Client: The target is the DNA-binding transcriptional regulator ModE from Bacillota, or possibly one domain of it: MDHLRYHLTVRLYRQDKSFGPGPMRLLRGVEEGGSLHQAAEAMGMSYSKAWTLLRKLEKEWGFTLLDRQPGGPKGGGSVLTPEGRDLLERYEAMCAQVEQAAQKAFAQYFQ

The starting binder is a nanobody, numbered sequentially along its chain: QVQLVESGGGLVQTGGSLRLSCAASGRTFSRYSMGWFRQAPGKEREFVSSIFYIGGITFYANSVKGRFTISRDNAKNTVYLQMNSLKAEDTAVYYCAAVAGAPFNPYDPDEYRYWGQGTQVTVSS

The two are predicted to dock like this:
Amino acid sequence: MDHLRYHLTVRLYRQDKSFGPGPMRLLRGVEEGGSLHQAAEAMGMSYSKAWTLLRKLEKEWGFTLLDRQPGGPKGGGSVLTPEGRDLLERYEAMCAQVEQAAQKAFAQYFQ
Amino acid sequence: QVQLVESGGGLVQTGGSLRLSCAASGRTFSRYSMGWFRQAPGKEREFVSSIFYIGGITFYANSVKGRFTISRDNAKNTVYLQMNSLKAEDTAVYYCAAVAGAPFNPYDPDEYRYWGQGTQVTVSS
Repeated sequence: MDHLRYHLTVRLYRQDKSFGPGPMRLLRGVEEGGSLHQAAEAMGMSYSKAWTLLRKLEKEWGFTLLDRQPGGPKGGGSVLTPEGRDLLERYEAMCAQVEQAAQKAFAQYFQ
Repeated sequence: QVQLVESGGGLVQTGGSLRLSCAASGRTFSRYSMGWFRQAPGKEREFVSSIFYIGGITFYANSVKGRFTISRDNAKNTVYLQMNSLKAEDTAVYYCAAVAGAPFNPYDPDEYRYWGQGTQVTVSS
């Protein structure tokens, strides 16, 4: 049976690097596991790429997203900064509202 | 880490109702978005419904919209699926799933990190 579906992505830009699904998943992974390395690995992203991505976002947005937390299993733990958590939660809330509106429009025009 | 246990499944006649529960234990439940998926024999696991941790925002598969209602009780660390007007095609094992924060694509089972063991729902005619 043919099951028509849609997929929606929201990306926020201040300059060149978007804050979107990648940074969101990295930050949530750090919050849950305490390690950027492990969060990146869970996404199939190299640690180097994850670090470079977040550093560029920090420069463009003007605040840090992660703080260092010593004492993790590999000695290099991380936690979200208050600013990083605020950005992440606002982004997720925006995405949820956009998705709800999209579901209504999709039902109206294609279902 | 989060552990999920579904309950409330069973045998019901067409047109009947069931309420599934999913009890969560472990870390802070209020920061987790929750979903229900189902799998009938010989079929792929399919999305049923989800509820985000923020905003009271819910999603439903078209096949269940208007018949099923997802809700959550953060004080009880529990998510519910009220299933009304049940049909034979609703017969499946129903799985509870969880992810910290909001899933980017709530319909995709790969977005959810923690899974329950499932509860059988059988709808007879």

What is the site like?

Consultant: It is mostly helical, mixing charged target residues such as R28, E32 and E92 with nonpolar ones such as M24 and A96. The starting binder has no reliable placement there. All structures and outcomes here are computed, not measured, and real binding may differ.

Client: Each trial builds on the best design so far, the current lead. Is G101A, in the binder's CDR3 loop, harmful or helpful?

Consultant: Harmful, the prediction suggests. Neither version has a dependable pose, so contacts cannot explain it.

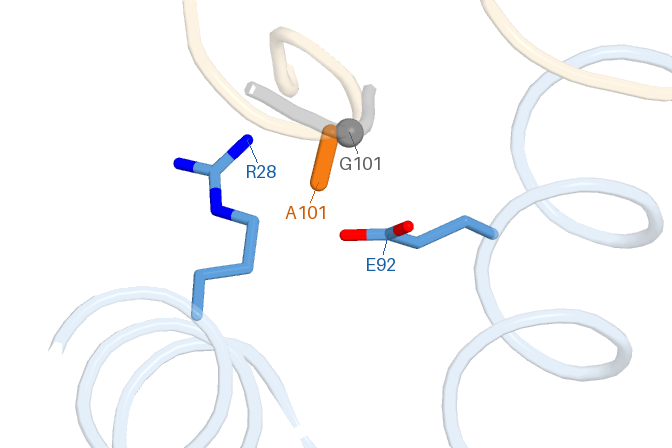
G101A is shown with the old side chain gray, the new one orange, and target R28 and E92 blue. Dashes in these pictures mark polar contacts in a single prediction; some don't hold up in repeat predictions, and the text doesn't count them.

Client: Does Y53E, in CDR2, leave binding unchanged?

Consultant: No, predicted binding goes down. An acid replaces an aromatic ring, but the placement is too uncertain to say why that matters.

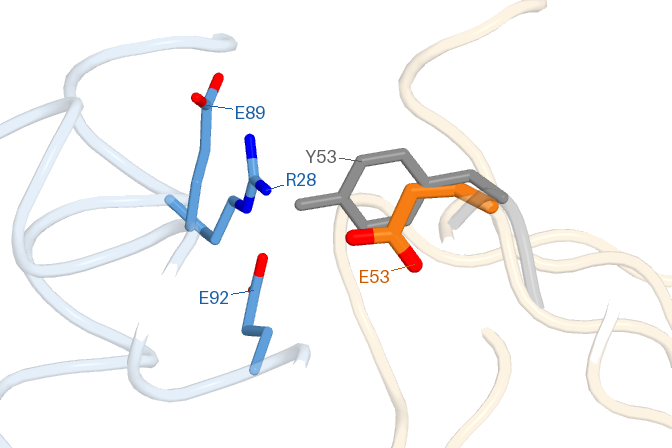
Y53E is shown with target R28, E89 and E92.

Client: Would you expect I54T, also in CDR2, to loosen the binder's hold?

Consultant: Yes, it is predicted to loosen. Threonine is smaller and more polar, though neither residue has trustworthy contacts to compare.

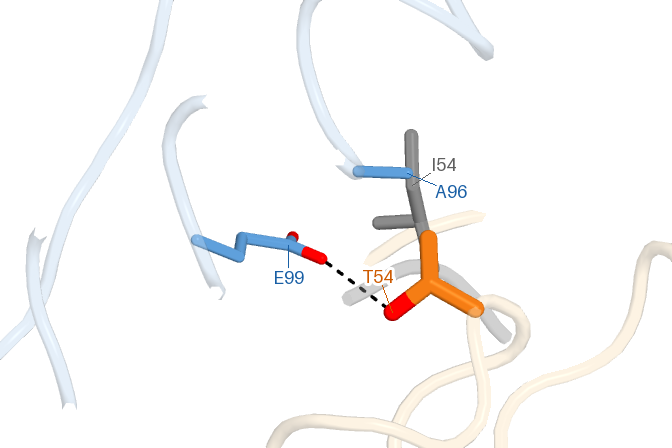
I54T is shown with target A96 and E99, the old binder laid onto the new pose.

Client: If we swap in Y32F, in CDR1, does the binder hold on any differently?

Consultant: Not really; the modelled hold is about the same without the hydroxyl. The pose remains unsettled.

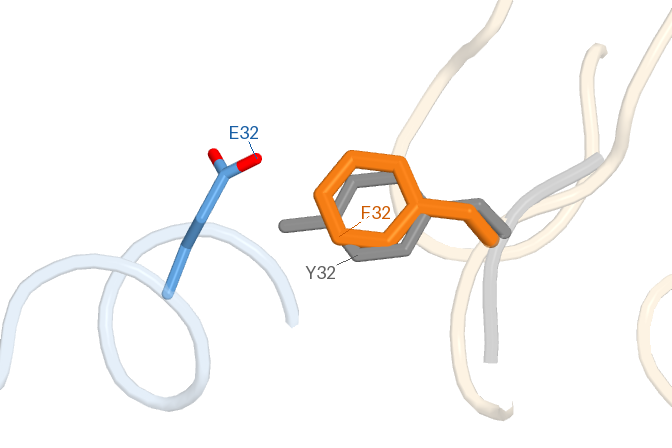
Y32F is shown with target E32.

Client: Is I57N, in CDR2, harmful or helpful?

Consultant: Neither, going by the prediction. The asparagine does settle against target A96 and Q100, but with no clear gain, the starting design remains the current lead.

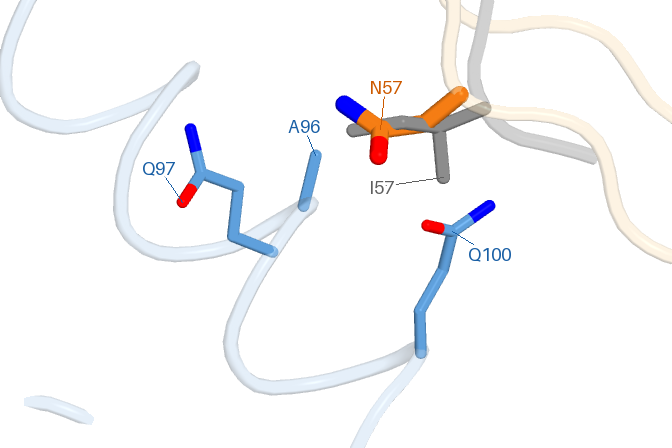
I57N is shown with target A96, Q97 and Q100.

Client: Binder F104, in CDR3, has no reliable contacts to go on. Does F104M leave binding unchanged?

Consultant: No, predicted binding goes up. The binder now has a credible pose, with the methionine against target M24. A flexible nonpolar chain may fit there more easily than a rigid ring. F104M is carried forward.

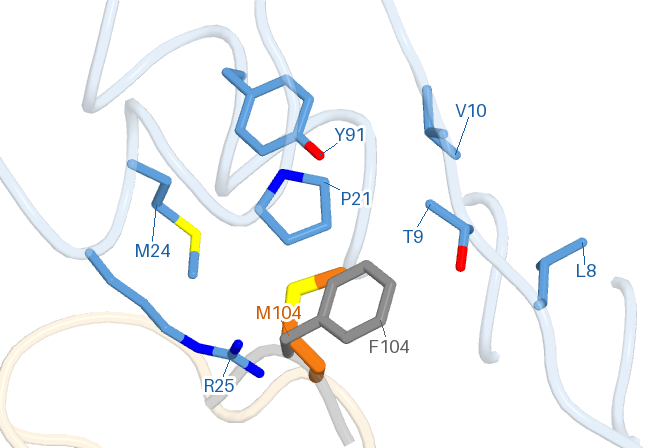
F104M is shown with target residues including P21, M24, R25 and Y91.

Client: In the current lead, Y53 hydrogen-bonds to target R28 and E92 and rests against the latter. Would you expect Y53F to loosen the hold?

Consultant: Yes, the predicted hold loosens sharply, and the pose becomes unreliable. Only the hydroxyl is removed, which suggests that its hydrogen bonds help anchor the binder.

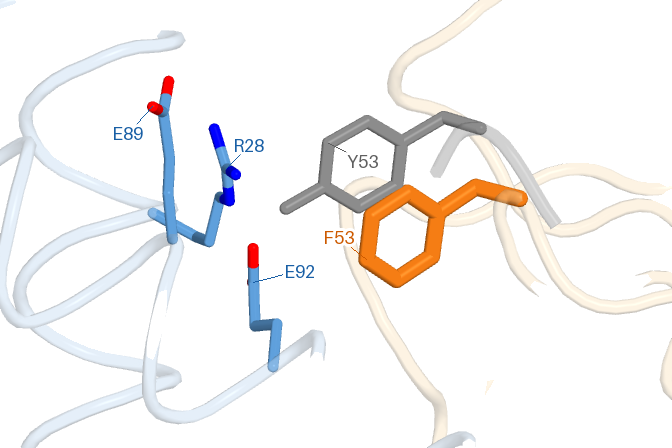
Y53F is shown with target R28, E89 and E92.

Client: Binder F59, in CDR2, lies against target E99 and Q100. With F59W, does the binder hold on any differently?

Consultant: Yes, it is predicted to lose much of its hold. No convincing placement remains, perhaps because the larger ring does not fit against this stretch of helix.

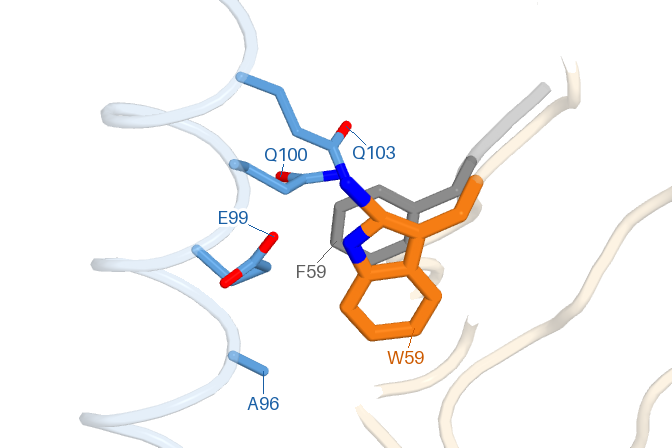
F59W is shown with target A96, E99, Q100 and Q103.

Client: Binder Y114, in CDR3, hydrogen-bonds to target E32. Is Y114N harmful or helpful?

Consultant: Neither, apparently, as predicted binding is similar. The asparagine makes no lasting contact, while the backbone of binder Y60 gains a hydrogen bond to target Q103. The tyrosine's bond may be dispensable or compensated. The swap is not kept.

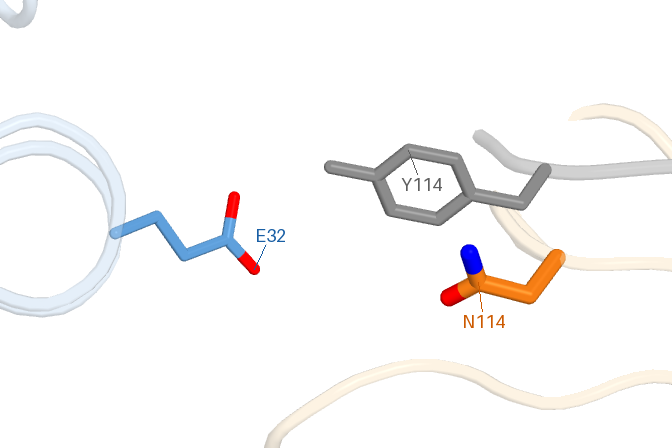
Y114N is shown with target E32.

Client: Its neighbour R113 forms a salt bridge with target E32. Does R113Y leave binding unchanged?

Consultant: No, computed binding goes down, and the pose turns uncertain. Tyrosine cannot supply the positive charge that probably suits this acidic partner.

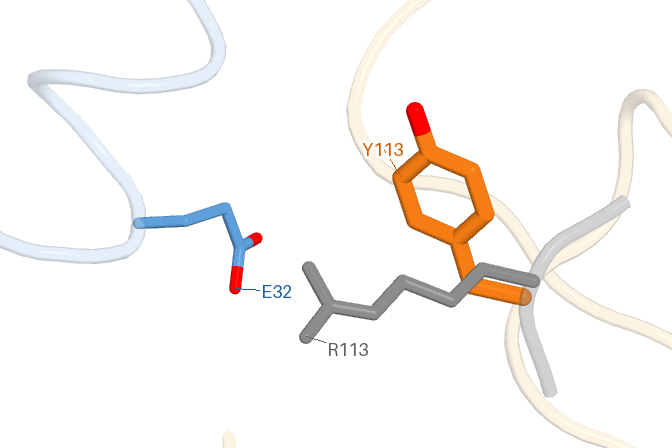
R113Y is shown with target E32.

Client: Binder R31, in CDR1, forms a salt bridge with target E31 but also presses against the like-charged target R85. Would you expect R31N to loosen the hold?

Consultant: No, the expected hold is about unchanged. The asparagine has no steady partner, and binder N62 gains a hydrogen bond to target Q111. Losing an attraction and a repulsion together may roughly cancel out. The current lead keeps R31.

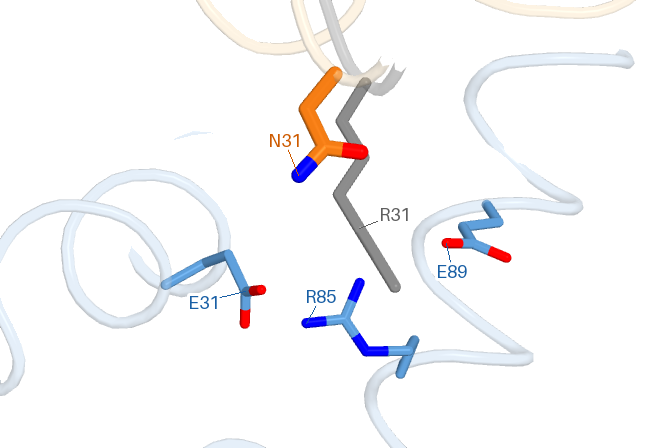
R31N is shown with target E31, R85 and E89.

Client: Binder A100, in CDR3, only grazes target R28. If we swap in A100L, does the binder hold on any differently?

Consultant: Yes, it is predicted to hold on far better. Leucine reaches target E31 and E32, although binder P106 loses its contact with target E99. Charged side chains have nonpolar stems, and leucine probably fills space against them that alanine leaves empty. A100L joins F104M in the current lead.

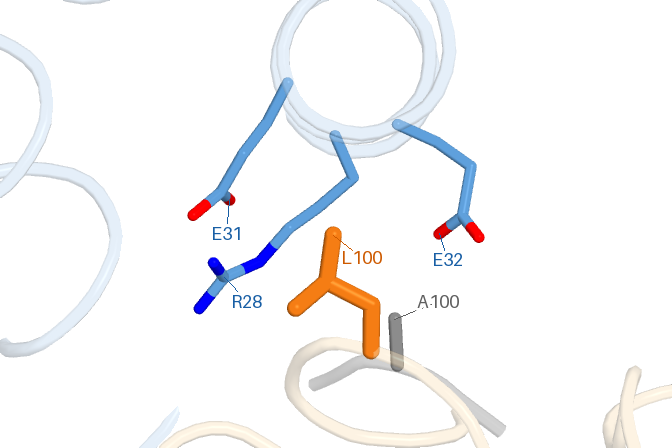
A100L is shown with target R28, E31 and E32.

Client: Binder R113 now both leans on target E32 and pairs with its charge. Is R113Q harmful or helpful?

Consultant: Very harmful, according to the prediction. Glutamine only brushes E32, and a new hydrogen bond from binder Y32 to that residue does not make up for it. With tyrosine also faring worse, arginine's charge and reach both seem useful.

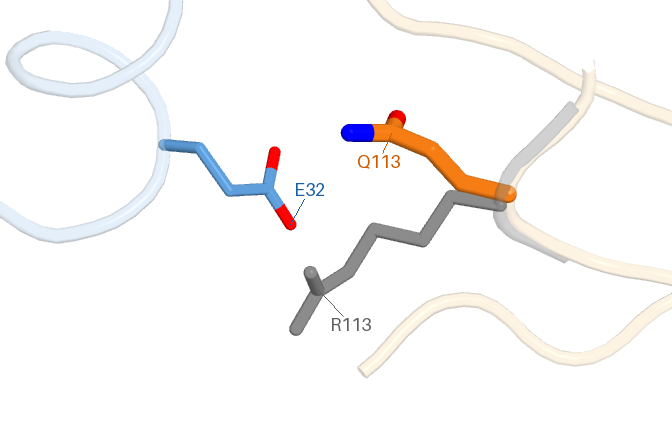
R113Q is shown with target E32.

Client: Binder P103, in CDR3, has no consistent contact with the target. Does P103A leave binding unchanged?

Consultant: Yes, essentially unchanged in the prediction. Alanine finds no partner either. Elsewhere, binder F52 gains contact with target E92 and A93, and binder L100 with target R28, while binder I54 and M104 lose target A93 and P21, respectively. These shifts may balance, and the proline stays.

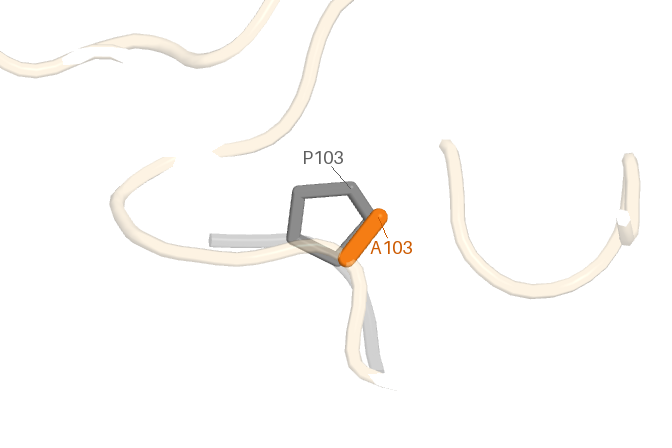
P103A is shown with no target residue close enough to draw.

Client: Binder G101 lightly brushes target R28 and E92. Would you expect G101H to loosen the hold?

Consultant: Yes, the modelled hold loosens greatly, leaving no dependable pose. Since even alanine is unfavorable in the starting design, this position may have little room, or need a backbone shape that glycine adopts most easily.

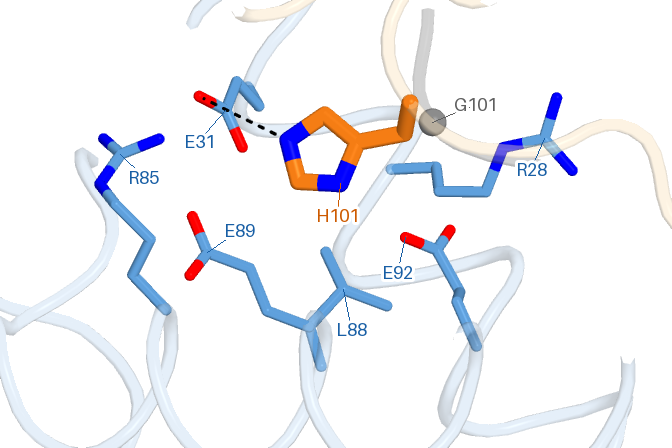
G101H is shown with target residues including R28, E31 and E92.

Client: Binder F59 still rests on target E99 and Q100. With F59R, does the binder hold on any differently?

Consultant: Yes, its predicted hold is far weaker. Arginine lies against target E99 and Q103 without forming a salt bridge. Binder T58 loses its backbone hydrogen bond to target Q100 and binder Y107 leaves target Q103, though binder M104 gains target R25. Taken with the tryptophan trial, this suggests that phenylalanine's size and shape suit the spot.

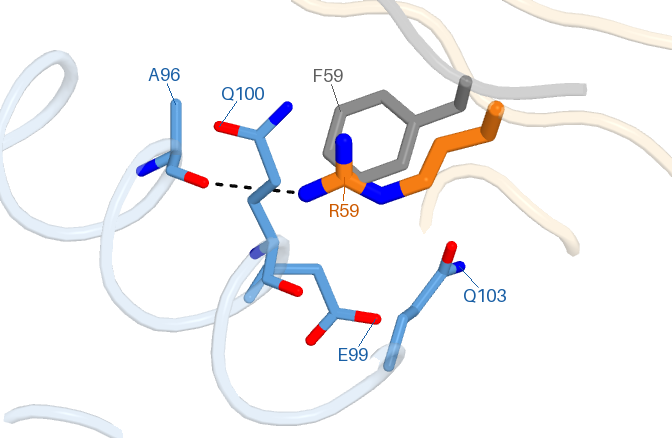
F59R is shown with target A96, E99, Q100 and Q103.

Client: Binder F52, in CDR2, sits against target A96. Is F52W harmful or helpful?

Consultant: Helpful, the prediction indicates. Tryptophan spans target C95, A96 and E99, and the pose shifts. Binder Y32 now touches and hydrogen-bonds to target E32, while binder R31 nears the like-charged target R28. Binder Y53 loses contact with target E89, and binder T58 and F59 with target Q100. The broader ring probably covers enough helix to outweigh those costs, and F52W enters the current lead.

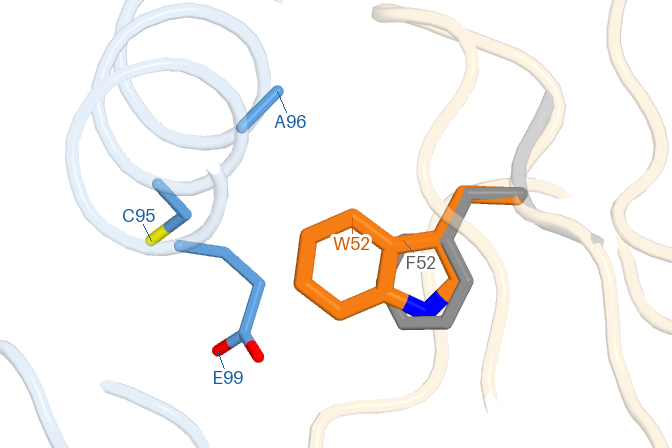
F52W is shown with target C95, A96 and E99, the old binder laid onto the new pose.

Client: Binder Y53 still hydrogen-bonds to target R28 and E92 and lies against the latter. Does Y53N leave binding unchanged?

Consultant: No, predicted binding drops steeply. Asparagine keeps only the hydrogen bond to E92. Binder I54 moves from target A93 to E92 and A96, and binder A102 trades contact with target E92 for a backbone hydrogen bond to target R28. Binder R31 also moves clear of R28. With glutamate and phenylalanine faring worse too, the position seems to need both ring and hydroxyl.

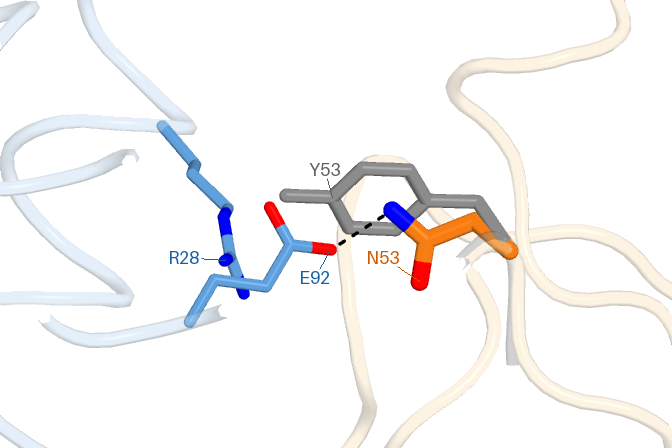
Y53N is shown with target R28 and E92.

Client: Which design comes out best overall?

Consultant: The one carrying F104M, A100L and F52W. It is predicted to bind far better than the start, with a confidently modelled interface.

Its sequence is: QVQLVESGGGLVQTGGSLRLSCAASGRTFSRYSMGWFRQAPGKEREFVSSIWYIGGITFYANSVKGRFTISRDNAKNTVYLQMNSLKAEDTAVYYCAAVLGAPMNPYDPDEYRYWGQGTQVTVSS

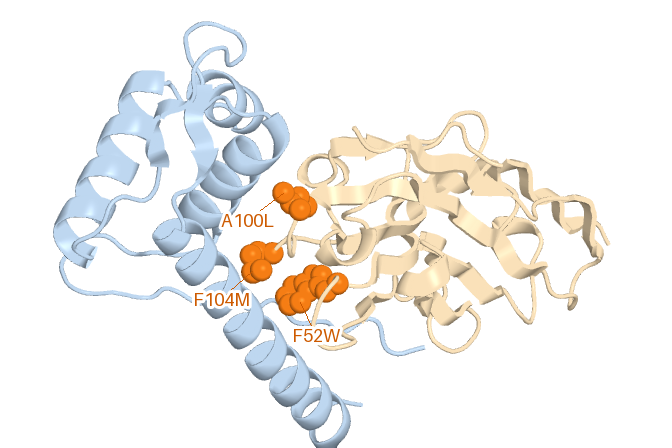
The whole final complex is shown with the target pale blue, the binder pale orange, and side chains that differ from the start as orange spheres.

Client: What does this target want from a binder?

Consultant: The predictions favor well-fitted, largely nonpolar side chains at three binder positions. Flexible M104 meets target P21, M24 and C95; L100 lies along target R28, E31 and E32; and broad W52 covers target C95, A96 and E99. Around them, they favor keeping binder Y53 to bridge target R28 and E92, arginine at binder 113 beside target E32, phenylalanine at binder 59 against target E99, and glycine at binder 101.

They disfavor adding a side chain at binder 101, removing the ring or hydroxyl at 53, neutralizing 113, or placing tryptophan or arginine at 59. Threonine at 54 also looks unfavorable, though that comes only from the uncertain starting pose. Binder positions 31, 103 and 114 each tolerate the one swap tried, so they appear to carry less of the interface.